User: The target is the DUF4783 domain-containing protein from Fibrella aquatilis.

Target sequence: MLLITLPSLTLDNDINVLIISSVKAGKAAPLATYFDKQIELKIDALQVDYTTVSARQAELILGTFFRKYPPYRFEYIYKGGSGNLLYRTGSYYTGEDHYQVYVLMHRRADKRVVIHSLQFRKA

Starting nanobody, numbered sequentially along the chain: DVQLQASGGGSVQAGGSLRLSCVASQNLSRFNLVGWYRQVPGSQRERVALIAVELIEYAGSVEGRFTISRDNAKNSIYLQMNNLKPEDSAVYYCRAMTRYSYWGQGTQVTVSS

The two are predicted to dock like this:
Amino acid sequence: MLLITLPSLTLDNDINVLIISSVKAGKAAPLATYFDKQIELKIDALQVDYTTVSARQAELILGTFFRKYPPYRFEYIYKGGSGNLLYRTGSYYTGEDHYQVYVLMHRRADKRVVIHSLQFRKA
Amino acid sequence: DVQLQASGGGSVQAGGSLRLSCVASQNLSRFNLVGWYRQVPGSQRERVALIAVELIEYAGSVEGRFTISRDNAKNSIYLQMNNLKPEDSAVYYCRAMTRYSYWGQGTQVTVSS
Repeated sequence: MLLITLPSLTLDNDINVLIISSVKAGKAAPLATYFDKQIELKIDALQVDYTTVSARQAELILGTFFRKYPPYRFEYIYKGGSGNLLYRTGSYYTGEDHYQVYVLMHRRADKRVVIHSLQFRKA
Repeated sequence: DVQLQASGGGSVQAGGSLRLSCVASQNLSRFNLVGWYRQVPGSQRERVALIAVELIEYAGSVEGRFTISRDNAKNSIYLQMNNLKPEDSAVYYCRAMTRYSYWGQGTQVTVSS
């Protein structure tokens, strides 16, 4: 039986660190550099539910959310994926509210990972 | 485009220290993620340390021995490597990333027994 060594995915994991750090810091701009050209954006606190929104508009809206509902804690709960799709969930705490955060990403042919959907659902 | 120039590698005995530097040709503050990676011939490049926004992470094999830092005023990224071991021998590459990744040319670190 041959032992097959899979390629390292260390570079894929770097975007996870950036997502966590951007959300913990409440900073939309670093996170927005990984948005696809258009993304799905849902933010319950702002009554935002856009199936498609430009990366720039999503950054502005997300910045507004972070300023109005600043985070004091954010923790990833689960990460998974299938093929080129990567899915992450976490818990976002602000004031006395709690949001479940959903991040859907896909790996492009050039191996870059981009954010396709970002959702903050009131828990 | 940005260019990254890595330096500070060399030969050292086990237990010794080295400090790697990486100078960026552009304002370093525009990069959301900076890091150091290493590669031995025949292997894939592996992460050693990174700074992403306000978060710092290290590979388990170097935690407690290596310290990454950045100085945006000097457009520089540093890696302080203490208590070096032979398994730390590699070419070390700096990285700066926004939407795209930019890599330094590498600097050789050789740790002898």

Model: All structures and outcomes here come from computational predictions, not from measured affinities.

User: The first mutant changes the binder's CDR2: E to G at position 54 and E to V at position 57. E54 forms a salt bridge with target K27, and E57 rests against target V17. Does this make a better predicted binder?

Model: No, a far worse one, with no reliable pose. Losing the salt bridge may contribute, but the two effects can't be separated.

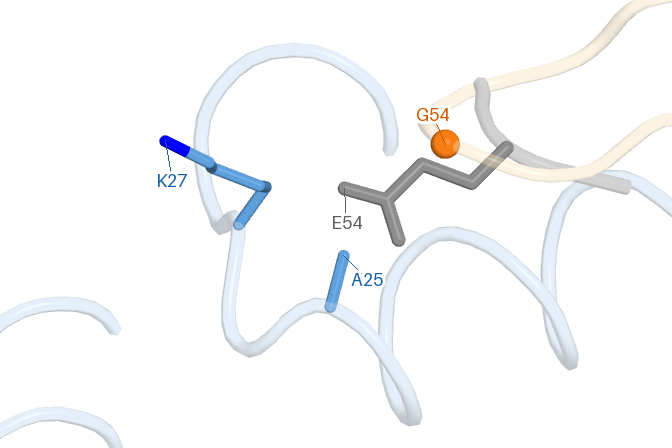
E to G at position 54 near target A25 and K27, with the old side chain gray, the new one orange and target residues blue. These views use one predicted model apiece and draw its polar contacts as dashes; the discussion ignores those that don't recur across predictions.

User: Take L to H at position 50 and A to I at position 52, in CDR2. L50 touches target D14 and V17. A52 touches target V17 and L18, and its backbone hydrogen-bonds to target S21. Is this mutant predicted to be stronger or weaker than the starting design?

Model: Much weaker, and its placement is uncertain. Isoleucine may crowd the target helix, or polar histidine may suit V17 poorly.

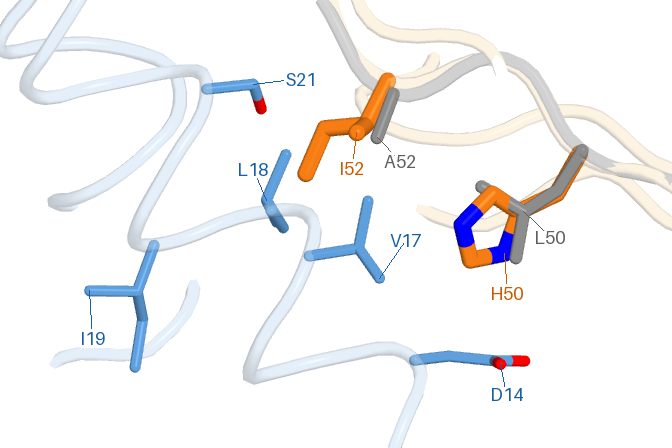
L to H at position 50 and A to I at position 52, overlaid on the earlier pose near target D14, V17, L18 and S21.

User: Is predicted binding better after A to L at position 52 and R to T at position 99? A52 lies against that helix, and R99, in CDR3, sits near the like-charged target R112.

Model: It's far worse, with no dependable pose. Any relief of charge repulsion fails to rescue it, and bulk at 52 is again a suspect.

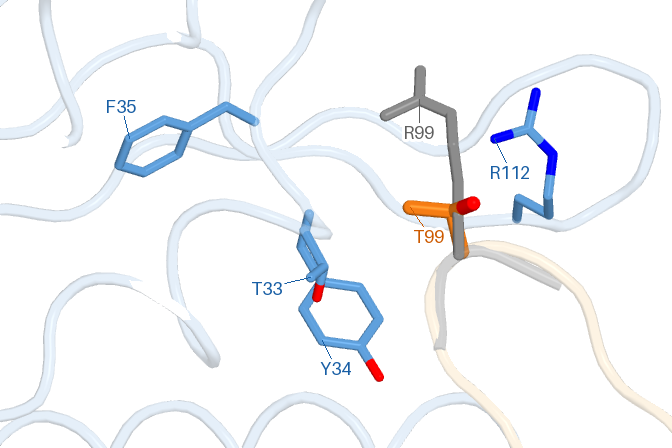
R to T at position 99, overlaid on the earlier pose near target T33, Y34 and R112.

User: In CDR3, R95 forms a salt bridge with target D14, and Y100 leans on target R112. How do R to Q at position 95 and Y to W at position 100 fare in the predictions?

Model: They fare far worse, leaving the pose unresolved. Neutral glutamine cannot keep the salt bridge, though the larger tryptophan could also be responsible.

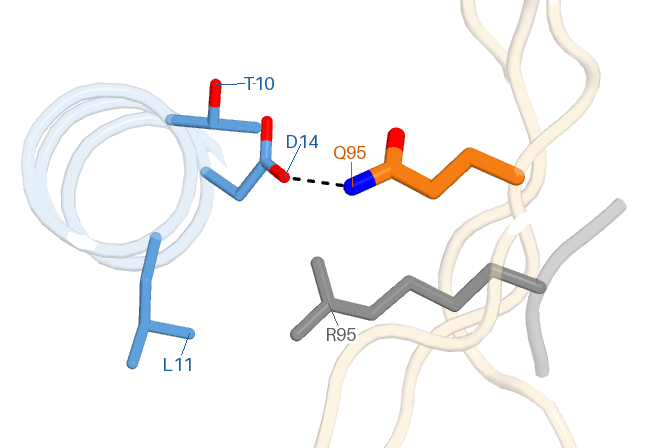
R to Q at position 95 near target T10, L11 and D14.

User: Do A to L at position 52 and E to D at position 54 improve predicted binding? A52 touches target V17 and L18, and E54 pairs with target K27.

Model: No, it's far worse, and no convincing pose emerges. Each mutant enlarging A52 has done badly, suggesting limited room, but each carries a second mutation. Here, the shorter aspartate might not reach K27.

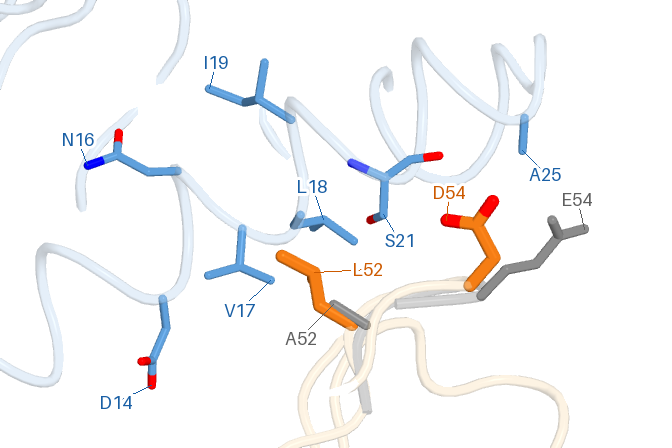
A to L at position 52 and E to D at position 54, overlaid on the earlier pose near target V17, L18, S21 and A25.

User: L33, in CDR1, touches target D14. Is L to F at position 33 expected to bind more strongly or weakly?

Model: Neither, it's about on par. F33 still touches D14. Binder M97 trades target Y34 for D14, and binder R99 meets target T33. The ring seems tolerated without benefit, so L33 stays.

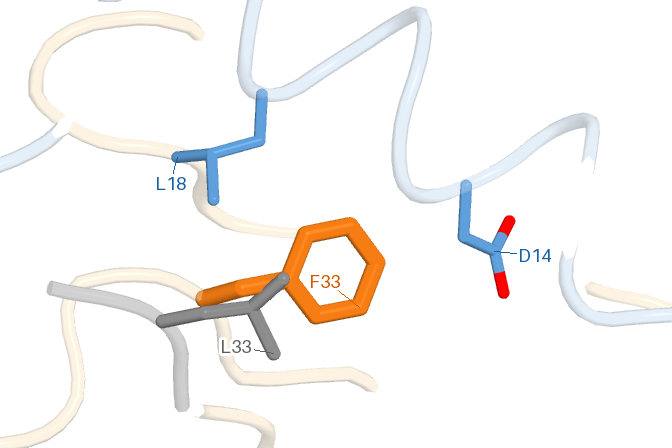
L to F at position 33 near target D14 and L18.

User: Is modelled binding better after V to F at position 53 and T to Q at position 98? V53 sits against target S21 and P30, and the T98 backbone hydrogen-bonds to target Y34.

Model: It's much worse, with no trustworthy pose. Glutamine could keep a backbone bond, so the bulky ring at 53 is a plausible but unproven cause.

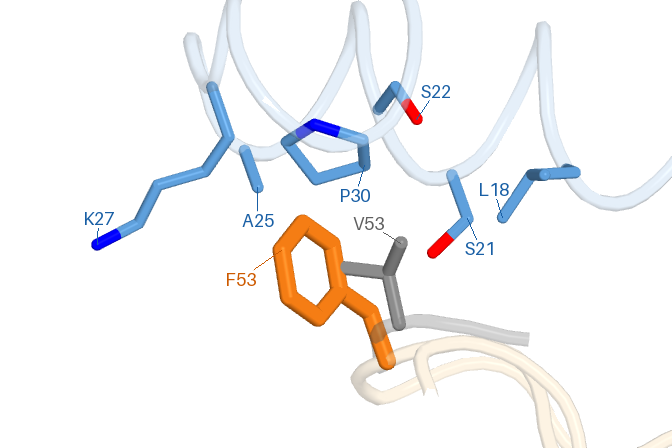
V to F at position 53 near target L18, S21, S22 and P30.

User: N32, in CDR1, touches target P30. How does N to T at position 32 compare in the predictions?

Model: It fares about equally. The pose shifts, and T32 touches target P30 and T33 and hydrogen-bonds to target Y34. These contacts bring no clear gain, so the starting design remains the best design so far.

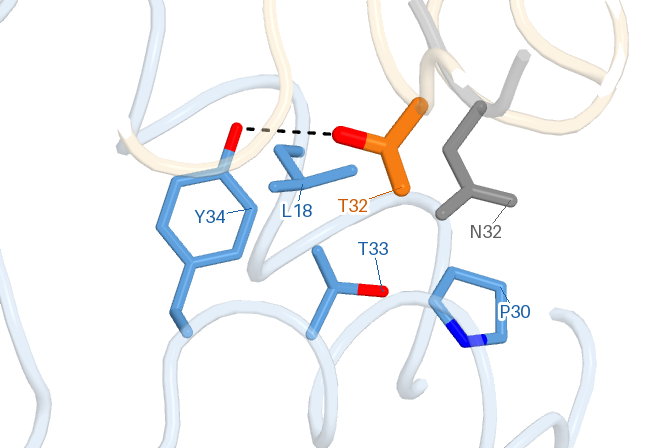
N to T at position 32 near target P30, T33 and Y34.

User: Do N to D at position 32 and E to G at position 54 make a better predicted binder? The old residues meet target P30 and K27, respectively.

Model: No, a worse one, whose placement is unreliable. It removes the acid facing K27 and puts a charge beside nonpolar P30, and either could hurt.

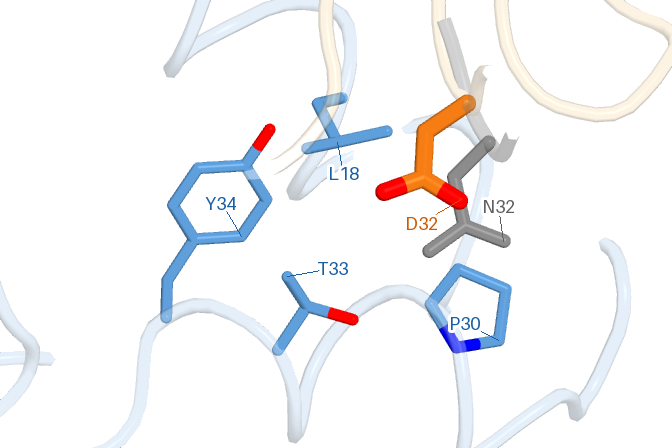
N to D at position 32 near target L18, P30, T33 and Y34.

User: What about T to K at position 98, where the backbone bonds to target Y34? Stronger or weaker in the model?

Model: Stronger, so it becomes the best design so far. K98 keeps that bond, binder N32 gains a hydrogen bond to Y34, and binder L33 reaches target L18. Lysine shows no new contact of its own, so it may help indirectly by settling the loops.

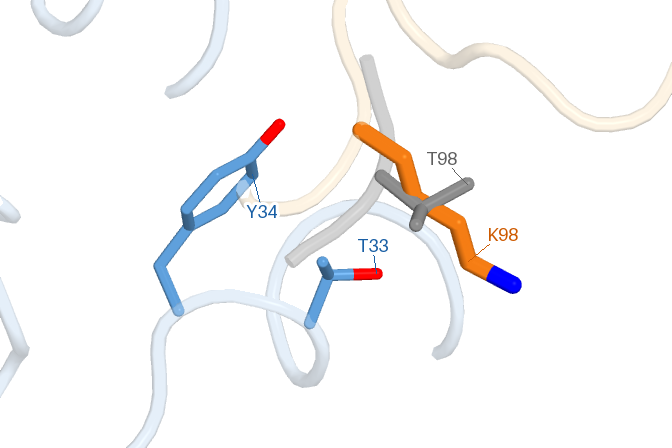
T to K at position 98 near target T33 and Y34.

User: Building on that, is predicted binding better after R to K at positions 95 and 99? R95 pairs with target D14, while R99 only grazes target T33 and R112.

Model: Better, yes, and both carry forward. K95 keeps the salt bridge, and K99 lies against R112 despite their like charges. Binder E54 gains target A25 and binder M97 gains target L18, while binder N32 loses L18 and framework Y37 loses target T10. The slimmer lysines may fit more easily, but neither can be credited alone.

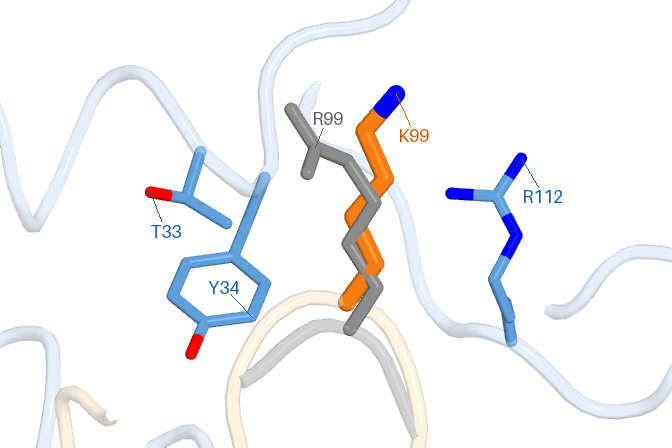
R to K at position 99 near target T33, Y34 and R112.

User: N32 now touches target P30 and hydrogen-bonds to target T33 and Y34, and Y100 rests on target R112. How do N to T at position 32 and Y to D at position 100 fare against the best design so far?

Model: Far worse in the prediction. D100 forms a salt bridge with R112, but T32 loses the hydrogen bonds and only brushes target L18 and P30. Binder M97 moves from Y34 to target D14. Threonine was tolerated earlier, so either N32 matters more now or the tyrosine ring is worth more than the charge pair.

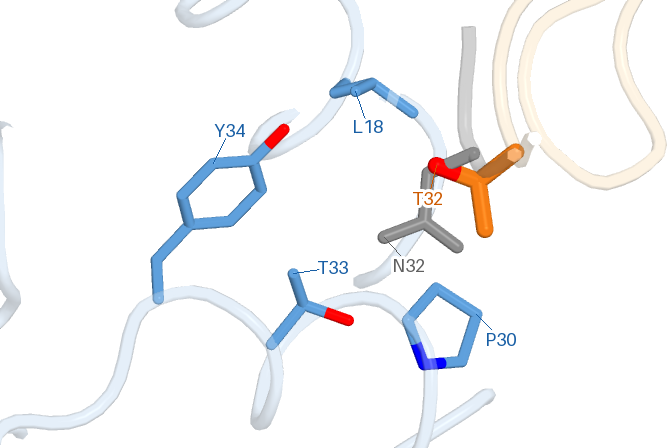
N to T at position 32 near target L18, P30, T33 and Y34.

User: Do E to S at position 54 and K to M at position 98 improve predicted binding? E54 touches target A25 and pairs with target K27, and the K98 backbone bonds to target Y34.

Model: No, it's far worse. S54 loses the salt bridge and hardly reaches A25. M98 keeps the backbone bond, but the N32 bond to Y34 and the L33 contact with target L18, which arrived with K98, disappear. Binder A52 gains L18 and binder M97 gains target D14, evidently without compensating. Both mutations may cost something.

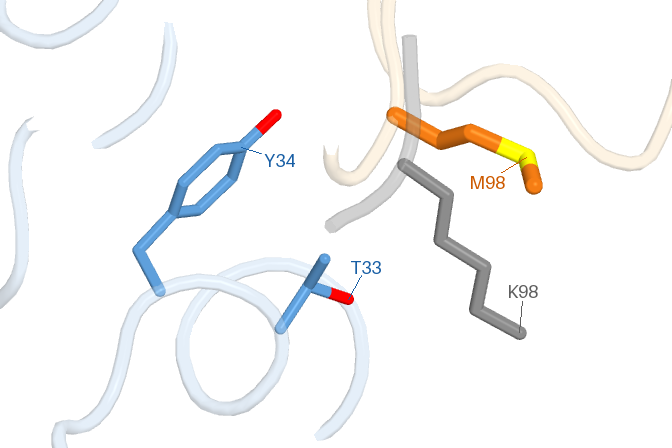
K to M at position 98 near target T33 and Y34.

User: At this point L50 touches target V17, and L55 touches target S21. With L to I at position 50 and L to D at position 55, is the mutant predicted to be stronger or weaker?

Model: Stronger, making it the best design so far. I50 keeps V17, while D55 hydrogen-bonds to S21 and forms a salt bridge with target K24. Binder N32 regains target L18 and binder E54 nestles against target K27, although binder A52 loses its backbone bond to S21. An acid plausibly suits this polar patch better than leucine, but isoleucine may contribute too.

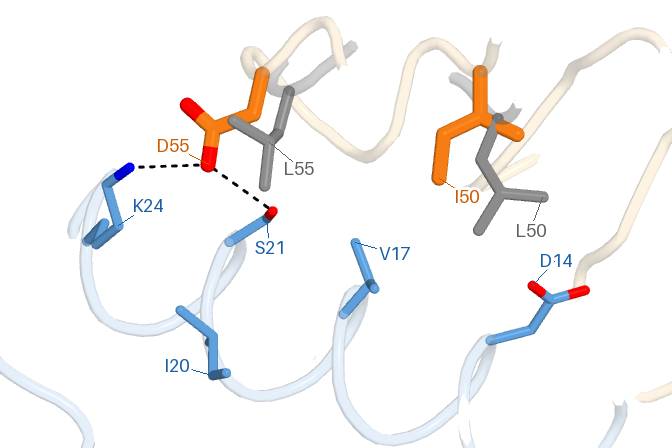
L to I at position 50 and L to D at position 55 near target V17, S21 and K24.

User: V53 touches target S21, S22 and P30. Is predicted binding better after V to I at position 53?

Model: Not better, essentially unchanged, so V53 stays. I53 trades S22 for target L18. Binder E57 gains target V17, while binder E54 loses its close packing with target K27. A slightly larger side chain seems to fit.

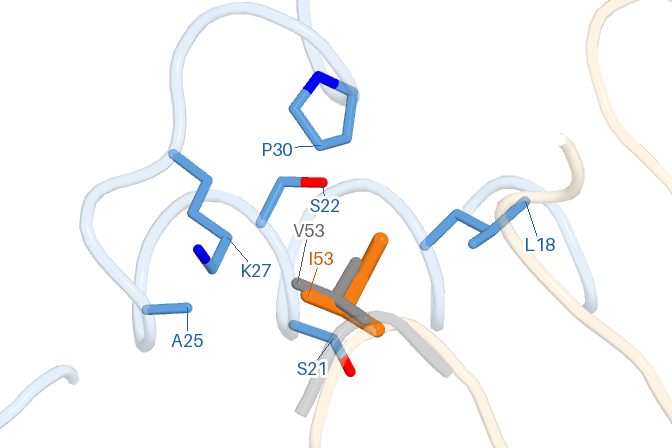
V to I at position 53 near target L18, S21, S22 and P30.

User: N32 touches target L18 and P30 and bonds to target T33 and Y34, while K99 lies against target R112. How do N to I at position 32 and K to S at position 99 fare in the model?

Model: They fare far worse. I32 touches L18, P30 and T33, but its side chain cannot hydrogen-bond. S99 leaves R112 and only skims T33. Those losses probably outweigh both the relieved repulsion and binder E57's new contact with target V17.

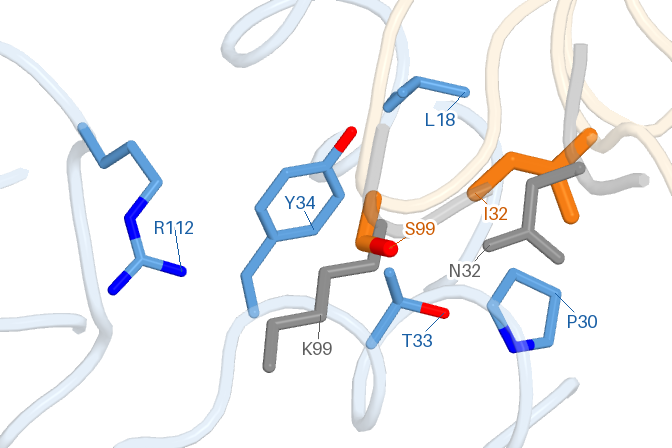
N to I at position 32 and K to S at position 99 near target P30, T33, Y34 and R112.

User: Do N to D at position 32 and E to G at position 54 improve predicted binding in the best design so far? N32 bonds to target T33 and Y34, and E54 touches target A25 and pairs with target K27.

Model: No, it's worse. D32 still touches target L18 and P30 but loses the hydrogen bonds, perhaps because aspartate lacks asparagine's donor group. G54 makes no lasting contact, while binder M97 gains target D14. Either loss could explain the decline.

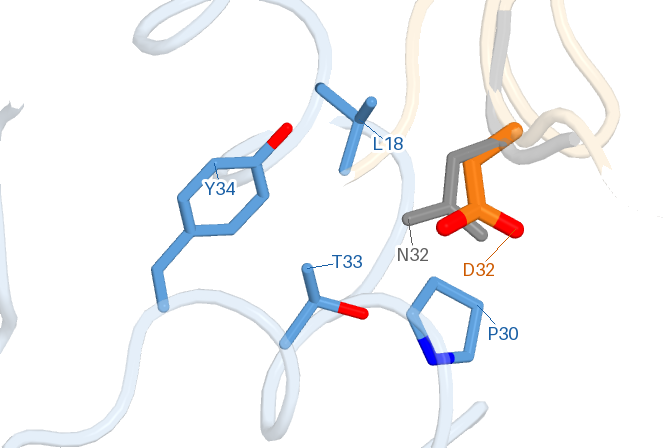
N to D at position 32 near target L18, P30, T33 and Y34.

User: Which design is best overall, and what does this target want?

Model: The best carries L to I at position 50, L to D at 55, R to K at 95 and 99, and T to K at 98. It is predicted to bind far better than the start, with a confidently modelled interface.

Final sequence: DVQLQASGGGSVQAGGSLRLSCVASQNLSRFNLVGWYRQVPGSQRERVAIIAVEDIEYAGSVEGRFTISRDNAKNSIYLQMNNLKPEDSAVYYCKAMKKYSYWGQGTQVTVSS

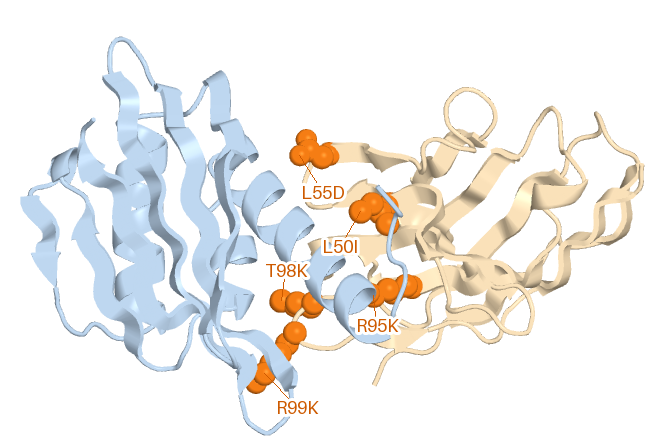
The final complex, with the target pale blue, the binder pale orange and side chains that differ from the start as orange spheres.

The predictions favor complementary charges along the target's helical face. Binder K95 and framework R47 pair with target D14, supported by a hydrogen bond from binder Y37, while acids at binder 54 and 55 meet target K27 and K24. Nonpolar side chains at binder 33, 50, 53 and 97 cover target V17, L18 and P30.

They also favor asparagine at 32 for bonding to target T33 and Y34, lysine at 98 with its backbone bond to Y34, and lysine at 99 and tyrosine at 100 against target R112. Lysine at 98 is the only gain traced to a single mutation.

Mutants fare poorly when they enlarge A52, put phenylalanine at 53, replace E54, neutralize 95, or swap in small side chains at 99 or 100. Each of these comes paired with another mutation, so they are patterns to avoid rather than established causes.